Notebook: a nanobody against Lon proteolytic domain-containing protein

The target is the Lon proteolytic domain-containing protein from Chlorellaceae, and the sequence used may be one domain of it.

Target sequence: MPAGGVPKDGPSAGVTLAVALVSLFTGRCVRADTALTGELTLRGLVLPVGGVKEKVLAAKAAGMRQVILPSRNLKDVEMELTEEEKMGIILTPAERLDQVLRAAFDPPIGLIPAEVGYPVARL

Starting nanobody, with both chains numbered straight along the sequence: QVQLQESGGGLVQAGGSLRLSCAASGRTFSNYSMGWFRQAPGKEREFVAAISWSGGRTYDADSVKGRFAISRDNAKNTVYLQMNSLKPEDTAVYYCAAARRNILGLNTRFYKYWGQGTQVTVSS

Predicted starting complex, target first:
């Protein structure tokens, strides 16, 4: 996939990978009913992705009750999915990593400035 | 299609508690996810808390976590914000807002209907 330029934040990992790393380092599991999509910049901004309709439908088919998605993709879901296709699924739009972490873990992972740094989560 | 009316604001000493209520009228309340937002003078309206249409999922802003709790009573068409351990920084106009049932938004732009707000003032 070609990069669309040189953003100040640089290339990013997907939201799913970032959350998996947080899960590994904290020892906490992502909510079992939650699917995630999106790209993250190095500064923790959530960027839109393609194929979000298919990802929401796949999550619903897998029995998920929540999809955390880029806020900029919400219009794609609203335009492309029927009310029946959205039935029973919570769409949690996110713009920043802290919003993703708040929605992905129960209880939420807090972002607390540490004397030694600013971890994405309480590593 | 839904009208929202906040109540319960007022003046309170630091460390005190208030419970805000937001009564909804019009279309079926259970069709909406609900949120509380606040706006201090000279600042942008900011997210405080949100609750899904069924009440089964809630989110809180970091600034109020552990101190504020959102809840809803669908039989009474009302959403609540319990505010404990209040600080002067919590002084603001508090707004109730409603979004489509599937959207549990953490940002003002996802909320379609808004109340007129209720003032909360926390004195030191």
């Amino acid at each position: 996939m070609p990069a669309g330029g040189v953003p100040k934040d640089g290339p990013s990992a997907g939201v799913t990978l970032a959350v998996a790393l947080v899960s590994l380092f904290t020892g906490r599991c992502v909510r079992a009913d939650t699917a995630l999509t999106g790209e993250l910049t190095l500064r923790g901004l959530v960027l839109p992705v393609g194929g979000v309709k298919e990802k929401v439908l796949a999550a619903k088919a897998a029995g998920m009750r929540q999809v955390i998605l880029p806020s900029r993709n919400l219009k794609d879901v609203e335009m492309e999915l029927t009310e029946e296709e959205k039935m029973g699924i919570i769409l949690t739009p996110a713009e920043r990593l802290d919003q993703v972490l708040r929605a992905a873990f129960d209880p939420p992972i807090g972002l607390i400035p540490a004397e030694v740094g600013y971890p994405v989560a309480r590593l | 299609q839904v009208q929202l009316q906040e109540s319960g604001g007022g003046l309170v000493q630091a460390g005190g508690s208030l419970r805000l209520s937001c009564a909804a009228s019009g279309r079926t309340f259970s069709n909406y996810s609900m949120g509380w937002f606040r706006q201090a003078p000279g600042k942008e309206r900011e997210f405080v808390a949100a609750i899904s249409w069924s009440g089964g999922r809630t989110y809180d802003a970091d600034s109020v976590k552990g101190r504020f709790a959102i809840s809803r009573d669908n039989a009474k068409n009302t959403v609540y914000l319990q505010m404990n351990s209040l600080k002067p920084e919590d002084t603001a106009v508090y707004y109730c807002a409603a979004a489509r049932r599937n959207i549990l938004g953490l940002n003002t732009r996802f909320y379609k209907y808004w109340g007129q707000g209720t003032q909360v003032t926390v004195s030191s």

Nothing here was measured in a laboratory: the structures are computed, and each effect is a call made from a structure prediction model's score for the interface.

The first mutant carries Arg100Ser, in the long CDR3 loop of the binder. In the starting design, Arg100 forms a salt bridge with the target's Glu78, but it also sits close to Lys86, which has the same positive charge. The mutation is predicted to be tolerated, ranking about level with the start, which stays the incumbent. Ser100 makes no steady contact with the target, and Trp53 of the binder loses its packing on Ile90. Perhaps the salt bridge was worth little because the arginine also faced a like charge.

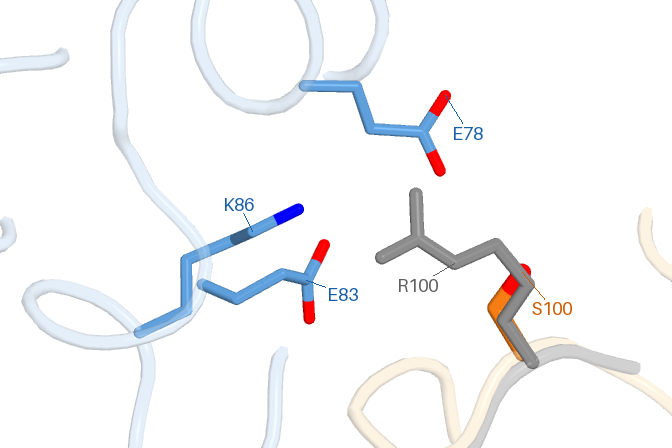
Arg100Ser in close-up, with the old side chain in gray, the new one in orange and the target's Glu78, Glu83 and Lys86 in blue. In every panel, a dashed line is a polar contact in that particular model; the discussion ignores those that don't recur across predictions.

The next mutant combines Ile103Pro + Phe110Arg, both in CDR3. Ile103 packs against the target's Leu74 and Pro93, and Phe110 covers the same two residues along with Ser71. This pair is predicted to be strongly damaging, and the incumbent is unchanged. The model finds no placement it trusts, so new contacts can't be read. Putting a charged arginine among greasy neighbors is a plausible part of the trouble, but the two mutations aren't separated.

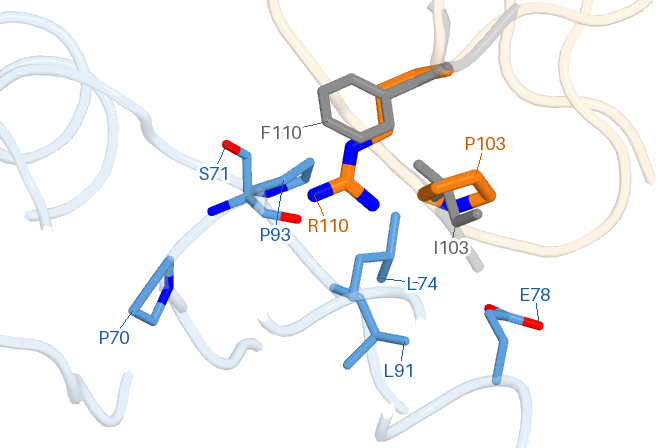
Ile103Pro and Phe110Arg laid onto the earlier design's pose, near the target's Leu74, Pro93 and Ser71.

Asn102Lys changes a CDR3 residue with a polar role. The side chain of Asn102 hydrogen-bonds to the backbone of the target's Lys86 and Ile89, while its own backbone pairs with that of Leu91. The mutant ranks far worse than the incumbent, which is kept. The predicted pose is no longer reliable. Lysine brings a positive charge close to Lys86, and that repulsion may be part of the cost.

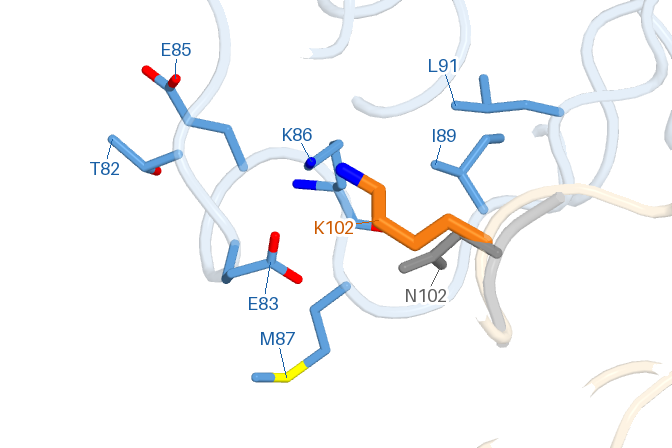
Asn102Lys laid onto the earlier design's pose, near the target's Lys86, Ile89 and Leu91.

Asn107Glu comes next, still in CDR3, where Asn107 makes only glancing contact with the target's Glu95. This mutant is a better predicted binder than the start and becomes the incumbent. Glu107 forms a salt bridge with Arg96, and it both hydrogen-bonds to and packs against Gln99. It also lies near Glu95, a like charge. The likely gain is that a side chain doing little now has an oppositely charged partner, which seems to outweigh the repulsion.

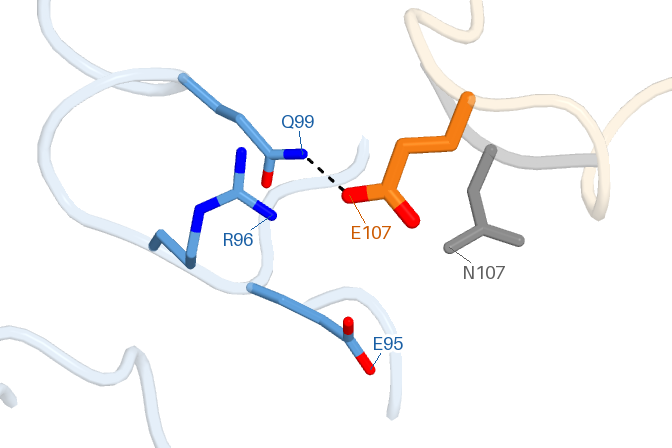
Asn107Glu in close-up, with the target's Glu95, Arg96 and Gln99.

On this new incumbent, Arg109Trp replaces a CDR3 arginine that forms a salt bridge with the target's Glu95, packs on it, and hydrogen-bonds to Ser71. The mutation is predicted to be very damaging, and the incumbent holds its place. No dependable pose comes out of the model. Tryptophan is large and uncharged, so it cannot replace the salt bridge to Glu95, which is the simplest explanation.

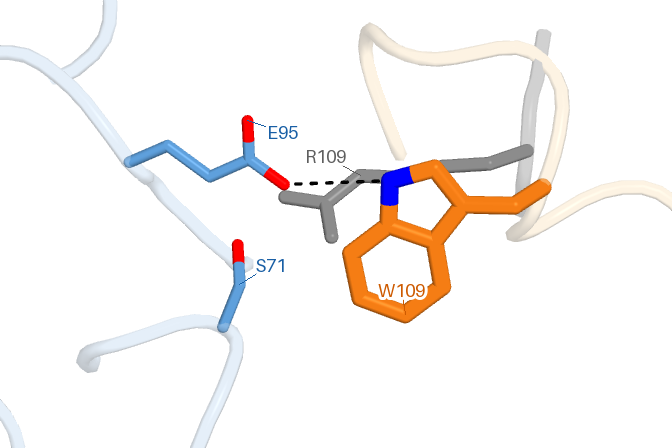
Arg109Trp in close-up, with the target's Ser71 and Glu95.

Gly105Tyr tests a CDR3 position where glycine, having no side chain, just grazes the target's Pro93. Compared with the incumbent, the mutant is a far poorer predicted binder and is dropped. Its pose is not one the model stands behind. The bulk of tyrosine may be too much for the space here, though without a trusted pose that remains a guess.

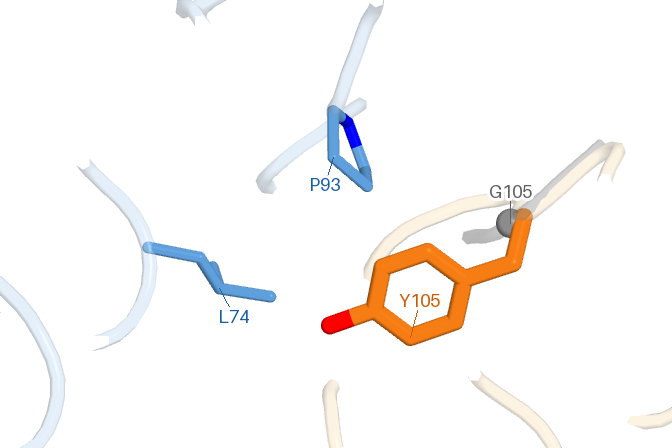
Gly105Tyr laid onto the earlier design's pose, near the target's Leu74 and Pro93.

Leu104Met is a mild swap at a CDR3 residue that packs on the target's Ile90 and pairs backbone to backbone with Leu91. It makes no real difference to the predicted ranking, and the incumbent stays. Met104 keeps both the packing and the backbone pairing. That fits the chemistry, since both side chains are nonpolar and of similar size.

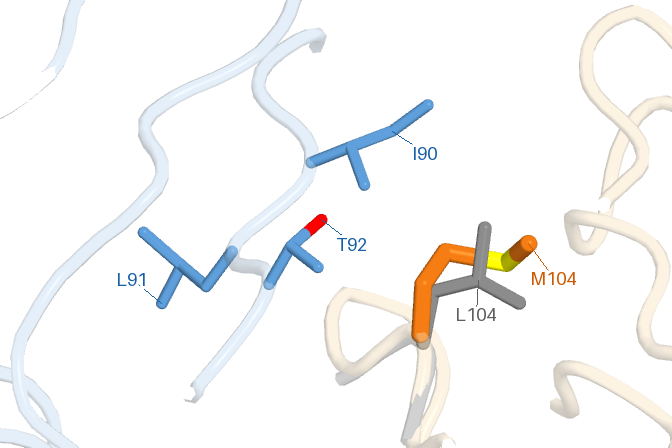
Leu104Met in close-up, with the target's Ile90, Leu91 and Thr92.

Now a double mutant, Arg57Ile + Leu106Met, spans two loops. In CDR2, Arg57 forms a salt bridge with the target's Asp33 and packs on Arg31 and Ile90, with the like charges of Arg31 and Arg65 close by. In CDR3, Leu106 lies at the edge of Gln99 and Arg102. The pair ranks better and becomes the incumbent. Ile57 packs on Gln66 and Ile90, Met106 packs on Gln99 and Arg102, and the binder's Tyr59 gains a hydrogen bond and packing with Thr92. Against that, Trp53 loses its packing on Gly88 and Ile90, and Arg109 its hydrogen bond to Ser71. Fuller nonpolar contact is a reasonable explanation, but the share of each mutation is unknown.

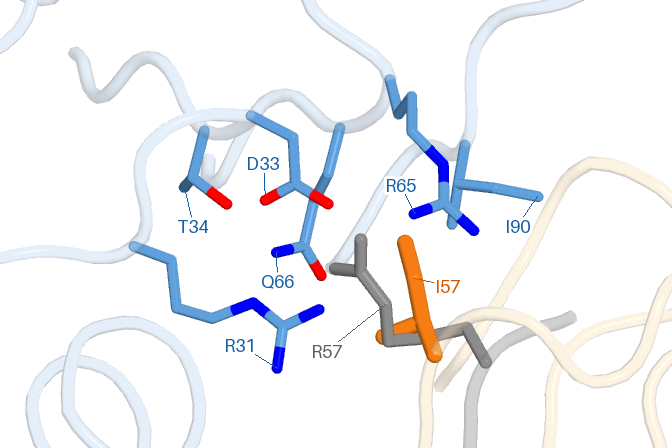
Arg57Ile in close-up, with the target's Arg31, Asp33, Gln66 and Ile90 among the residues drawn.

Gly105Pro returns to the CDR3 glycine that brushes the target's Pro93. The mutant is predicted to be advantageous, and it replaces the incumbent. Pro105 packs on Pro93, a small nonpolar contact that glycine could not offer. Elsewhere, Asn102 gains a hydrogen bond to Glu78, Phe110 packs on Ser71, and Glu107 trades its hydrogen bond to Gln99 for one to Ser71. Proline is also more rigid than glycine, which may help hold the loop in shape.

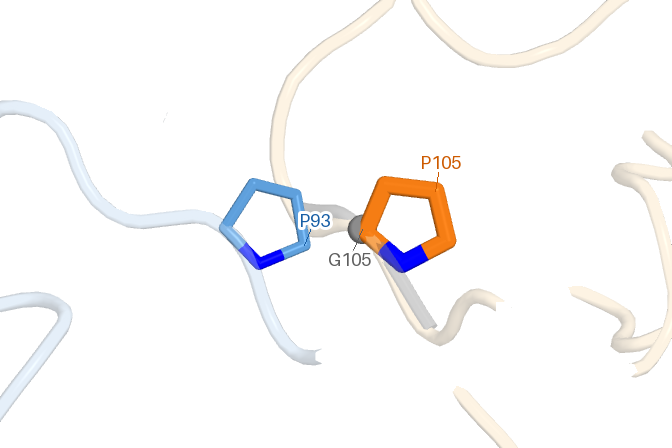
Gly105Pro in close-up, with the target's Pro93.

Met106Arg alters the methionine carried forward two mutants earlier, which now packs on the target's Gln99, Arg102 and Ala103. The result is a much poorer predicted binder, so the incumbent remains. The model offers no pose worth reading. An arginine here would bring its positive charge close to Arg102, and repulsion between the two is a likely contributor.

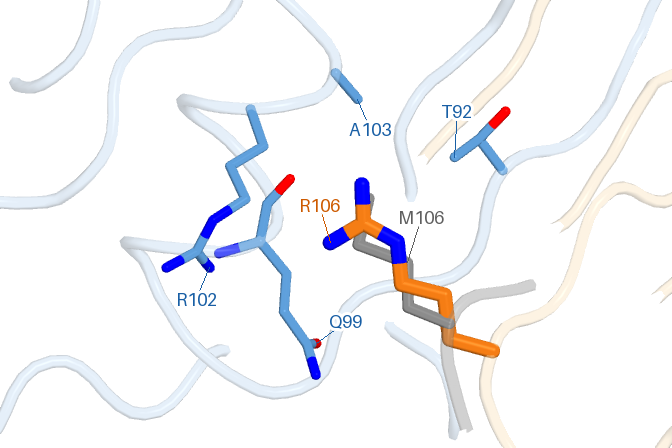
Met106Arg in close-up, with the target's Thr92, Gln99, Arg102 and Ala103.

A triple mutant follows: Ile57Arg + Arg100Ser + Phe110Ile. Ile57 packs on the target's Arg31 and Gln66. Arg100 again bridges to Glu78 beside Lys86, and Phe110 packs on Ser71, Leu74 and Pro93. Together the three rank better, and this design is the new incumbent. Arg57 regains its salt bridge with Asp33 and packs on Gln66, though it still has Arg31 nearby. Ser100 touches nothing steadily, and Ile110 keeps Leu74 and Pro93 but not Ser71. Asn102 recovers its side-chain hydrogen bonds to the backbone of Lys86 and Ile89 while losing the one to Glu78, and Tyr59 lets go of Thr92. The restored charge pairing with Asp33 may help, but the three effects can't be told apart.

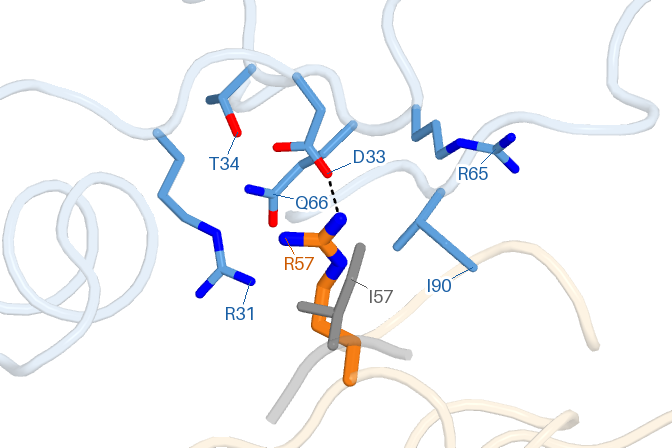
Ile57Arg in close-up, with the target's Arg31, Asp33 and Gln66 among the residues drawn.

Ile103Lys + Leu104Val changes two neighbors in CDR3. Ile103 packs on the target's Leu74, Glu78 and Pro93; Leu104 packs on Ile90 and pairs through its backbone with Leu91. The double mutant ranks far worse than the incumbent and goes no further. Neither new side chain has a placement to rely on. Lysine would put a charge against Leu74 and Pro93, both nonpolar, and this may matter more than the mild change beside it, though the pair was not split.

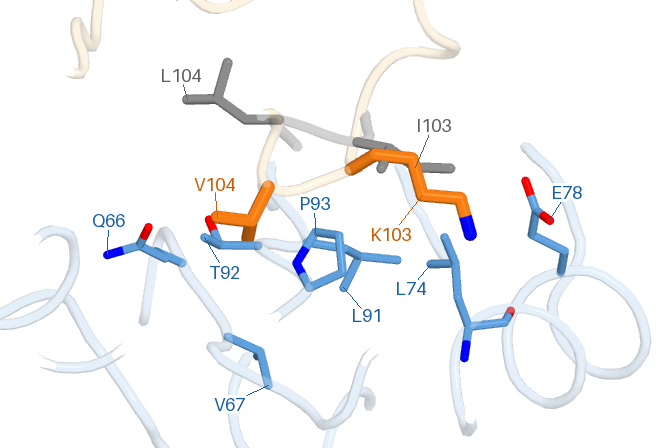
Ile103Lys and Leu104Val laid onto the earlier design's pose, near the target's Leu74, Glu78, Leu91 and Pro93.

Trp53Asp takes a large aromatic residue out of CDR2, where Trp53 makes slight contact with the target's Ile90. The mutation is predicted to be tolerated, neither gaining nor losing rank, and the incumbent stands. Asp53 has no steady contact, while Arg57 now packs on Ile90. With so little resting on the tryptophan, there was probably little to lose.

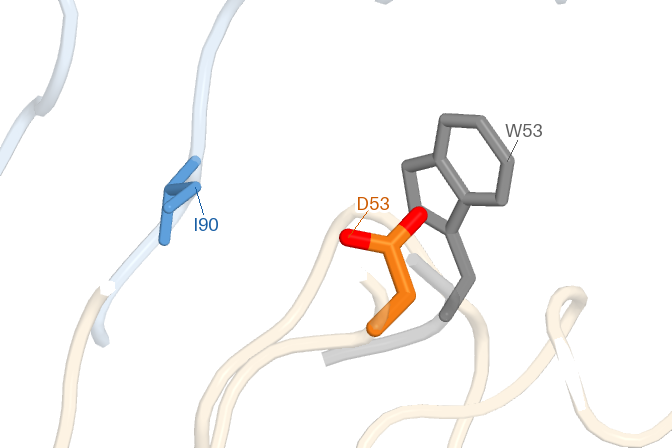
Trp53Asp in close-up, with the target's Ile90.

Arg57Asp + Met106Tyr changes one residue in each loop. Arg57 holds its salt bridge with the target's Asp33 and packs on Gln66, and Met106 packs on Gln99 and Arg102. This mutant is predicted to be severely damaging, and the incumbent is retained. The computed pose can't be trusted. An aspartate at 57 would set negative against negative at Asp33, which may explain some of the fall; the effect of the tyrosine can't be separated from it.

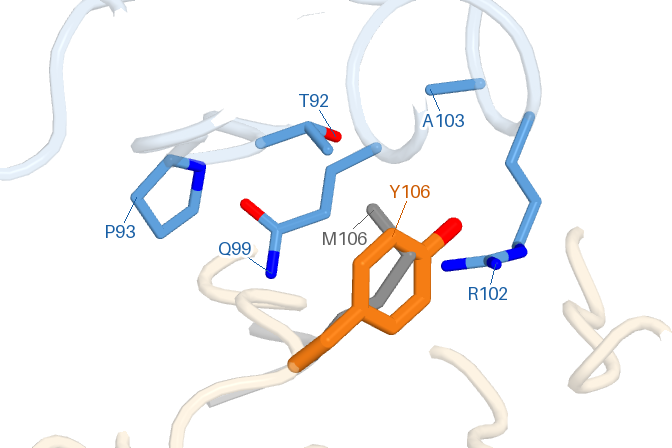
Met106Tyr laid onto the earlier design's pose, near the target's Gln99, Arg102 and Ala103.

Pro105Gly reverses an earlier mutation in CDR3, at a point where Pro105 now only lightly meets the target's Pro93. The mutant is a poorer predicted binder, and the incumbent keeps its proline. Gly105 meets Pro93 just as lightly. Nearby, the backbone of Leu104 gains a hydrogen bond to Thr92, but Tyr59 loses its packing on Arg102 and Ile110 its packing on Leu74. A more flexible glycine may hold the loop less firmly.

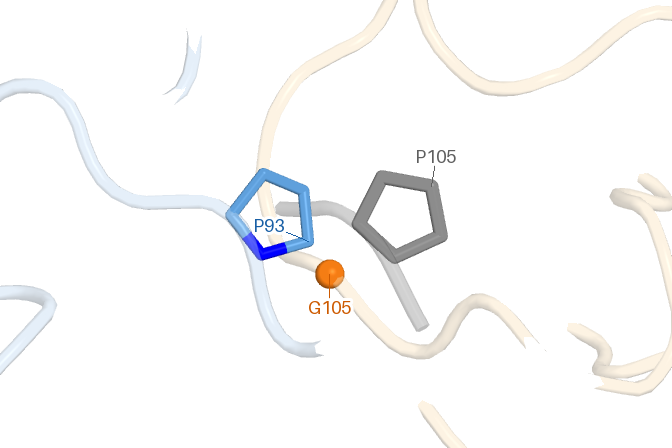
Pro105Gly in close-up, with the target's Pro93.

Another triple mutant, Asn102Tyr + Ile103Lys + Ile110Met, falls entirely within CDR3. Asn102 hydrogen-bonds through its side chain to the backbone of the target's Lys86 and Ile89, packs on Lys86, and pairs with the backbone of Leu91. Ile103 packs on Leu74, Glu78 and Pro93, and Ile110 on Leu74 and Pro93. The combination ranks far worse, leaving the incumbent in place. No believable pose emerges. Losing the asparagine's polar contacts and placing a charge on a nonpolar patch could both contribute, in proportions that stay unknown.

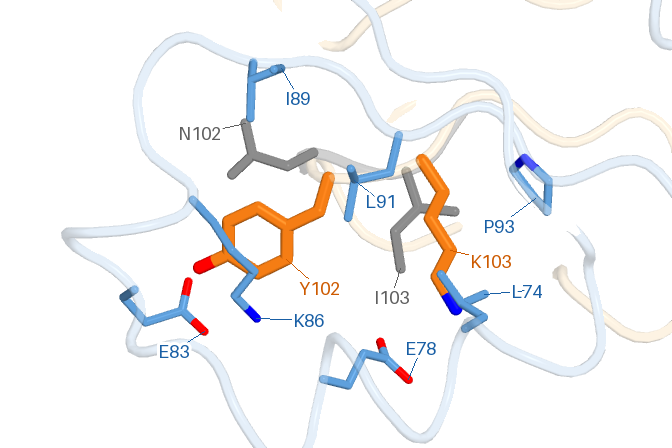
Asn102Tyr and Ile103Lys laid onto the earlier design's pose, near the target's Leu74, Lys86, Ile89 and Pro93.

Leu104Phe enlarges the CDR3 residue that packs on the target's Ile90 and pairs with the backbone of Leu91. It is predicted to be highly damaging, and the incumbent is kept. Yet Phe104 retains both contacts, and Trp53 and Arg57 each add packing on Ile90. The contacts don't explain the drop. The larger aromatic ring may fit poorly here, but that is only a guess.

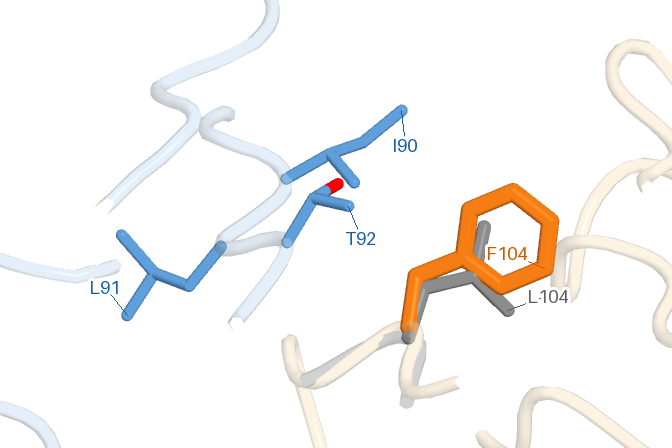
Leu104Phe in close-up, with the target's Ile90, Leu91 and Thr92.

The best design overall is therefore the incumbent set by Ile57Arg + Arg100Ser + Phe110Ile. Relative to the start it carries Arg100Ser, Gly105Pro, Leu106Met, Asn107Glu and Phe110Ile, with Arg57 back as it began, and it ranks far better.

Final nanobody sequence: QVQLQESGGGLVQAGGSLRLSCAASGRTFSNYSMGWFRQAPGKEREFVAAISWSGGRTYDADSVKGRFAISRDNAKNTVYLQMNSLKPEDTAVYYCAAASRNILPMETRIYKYWGQGTQVTVSS

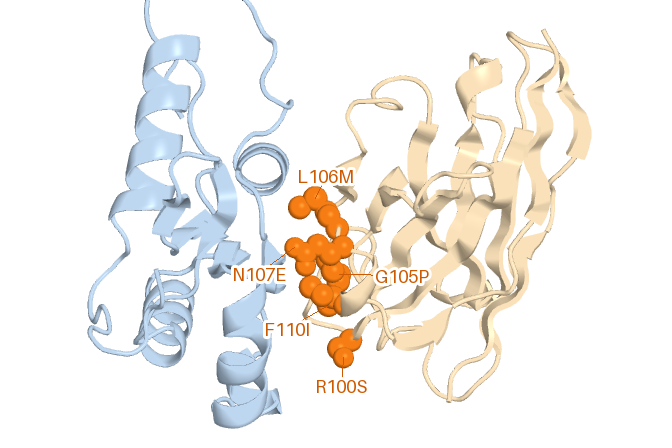
The whole final complex, with the target in pale blue, the binder in pale orange and the side chains that differ from the start as orange spheres.

What this target wants, as far as the predictions go, is a CDR3 that combines nonpolar packing with a few well-placed polar and charged contacts. At 102 they favor asparagine, whose side chain reaches the backbone of Lys86 and Ile89; lysine is damaging by itself, and tyrosine appears only in a failing combination. At 103, isoleucine suits the patch formed by Leu74 and Pro93. Proline and lysine both occur in poor mutants, though never alone. Position 104 accepts leucine or methionine against Ile90 but not phenylalanine, while valine is unresolved.

Proline is favored at 105 over glycine, and tyrosine should be avoided. Methionine at 106 packs well on Gln99 and Arg102, although it arrived with another mutation; arginine is damaging there. Glutamate at 107 improves on asparagine even with Glu95 close by. Arginine at 109 should stay to pair with Glu95, since tryptophan is no substitute. At 110 both phenylalanine and isoleucine serve in good designs, so a nonpolar side chain looks right, and arginine is a poor bet.

In CDR2, arginine at 57 can pair with Asp33. Isoleucine also appeared in an improved design, so the charge isn't strictly required, but aspartate is best avoided. Positions 53 and 100 look permissive: tryptophan or aspartate does equally well at 53, and arginine or serine at 100. Tyr59 and Lys65 touch the target in the final model but were never varied, so their importance remains open.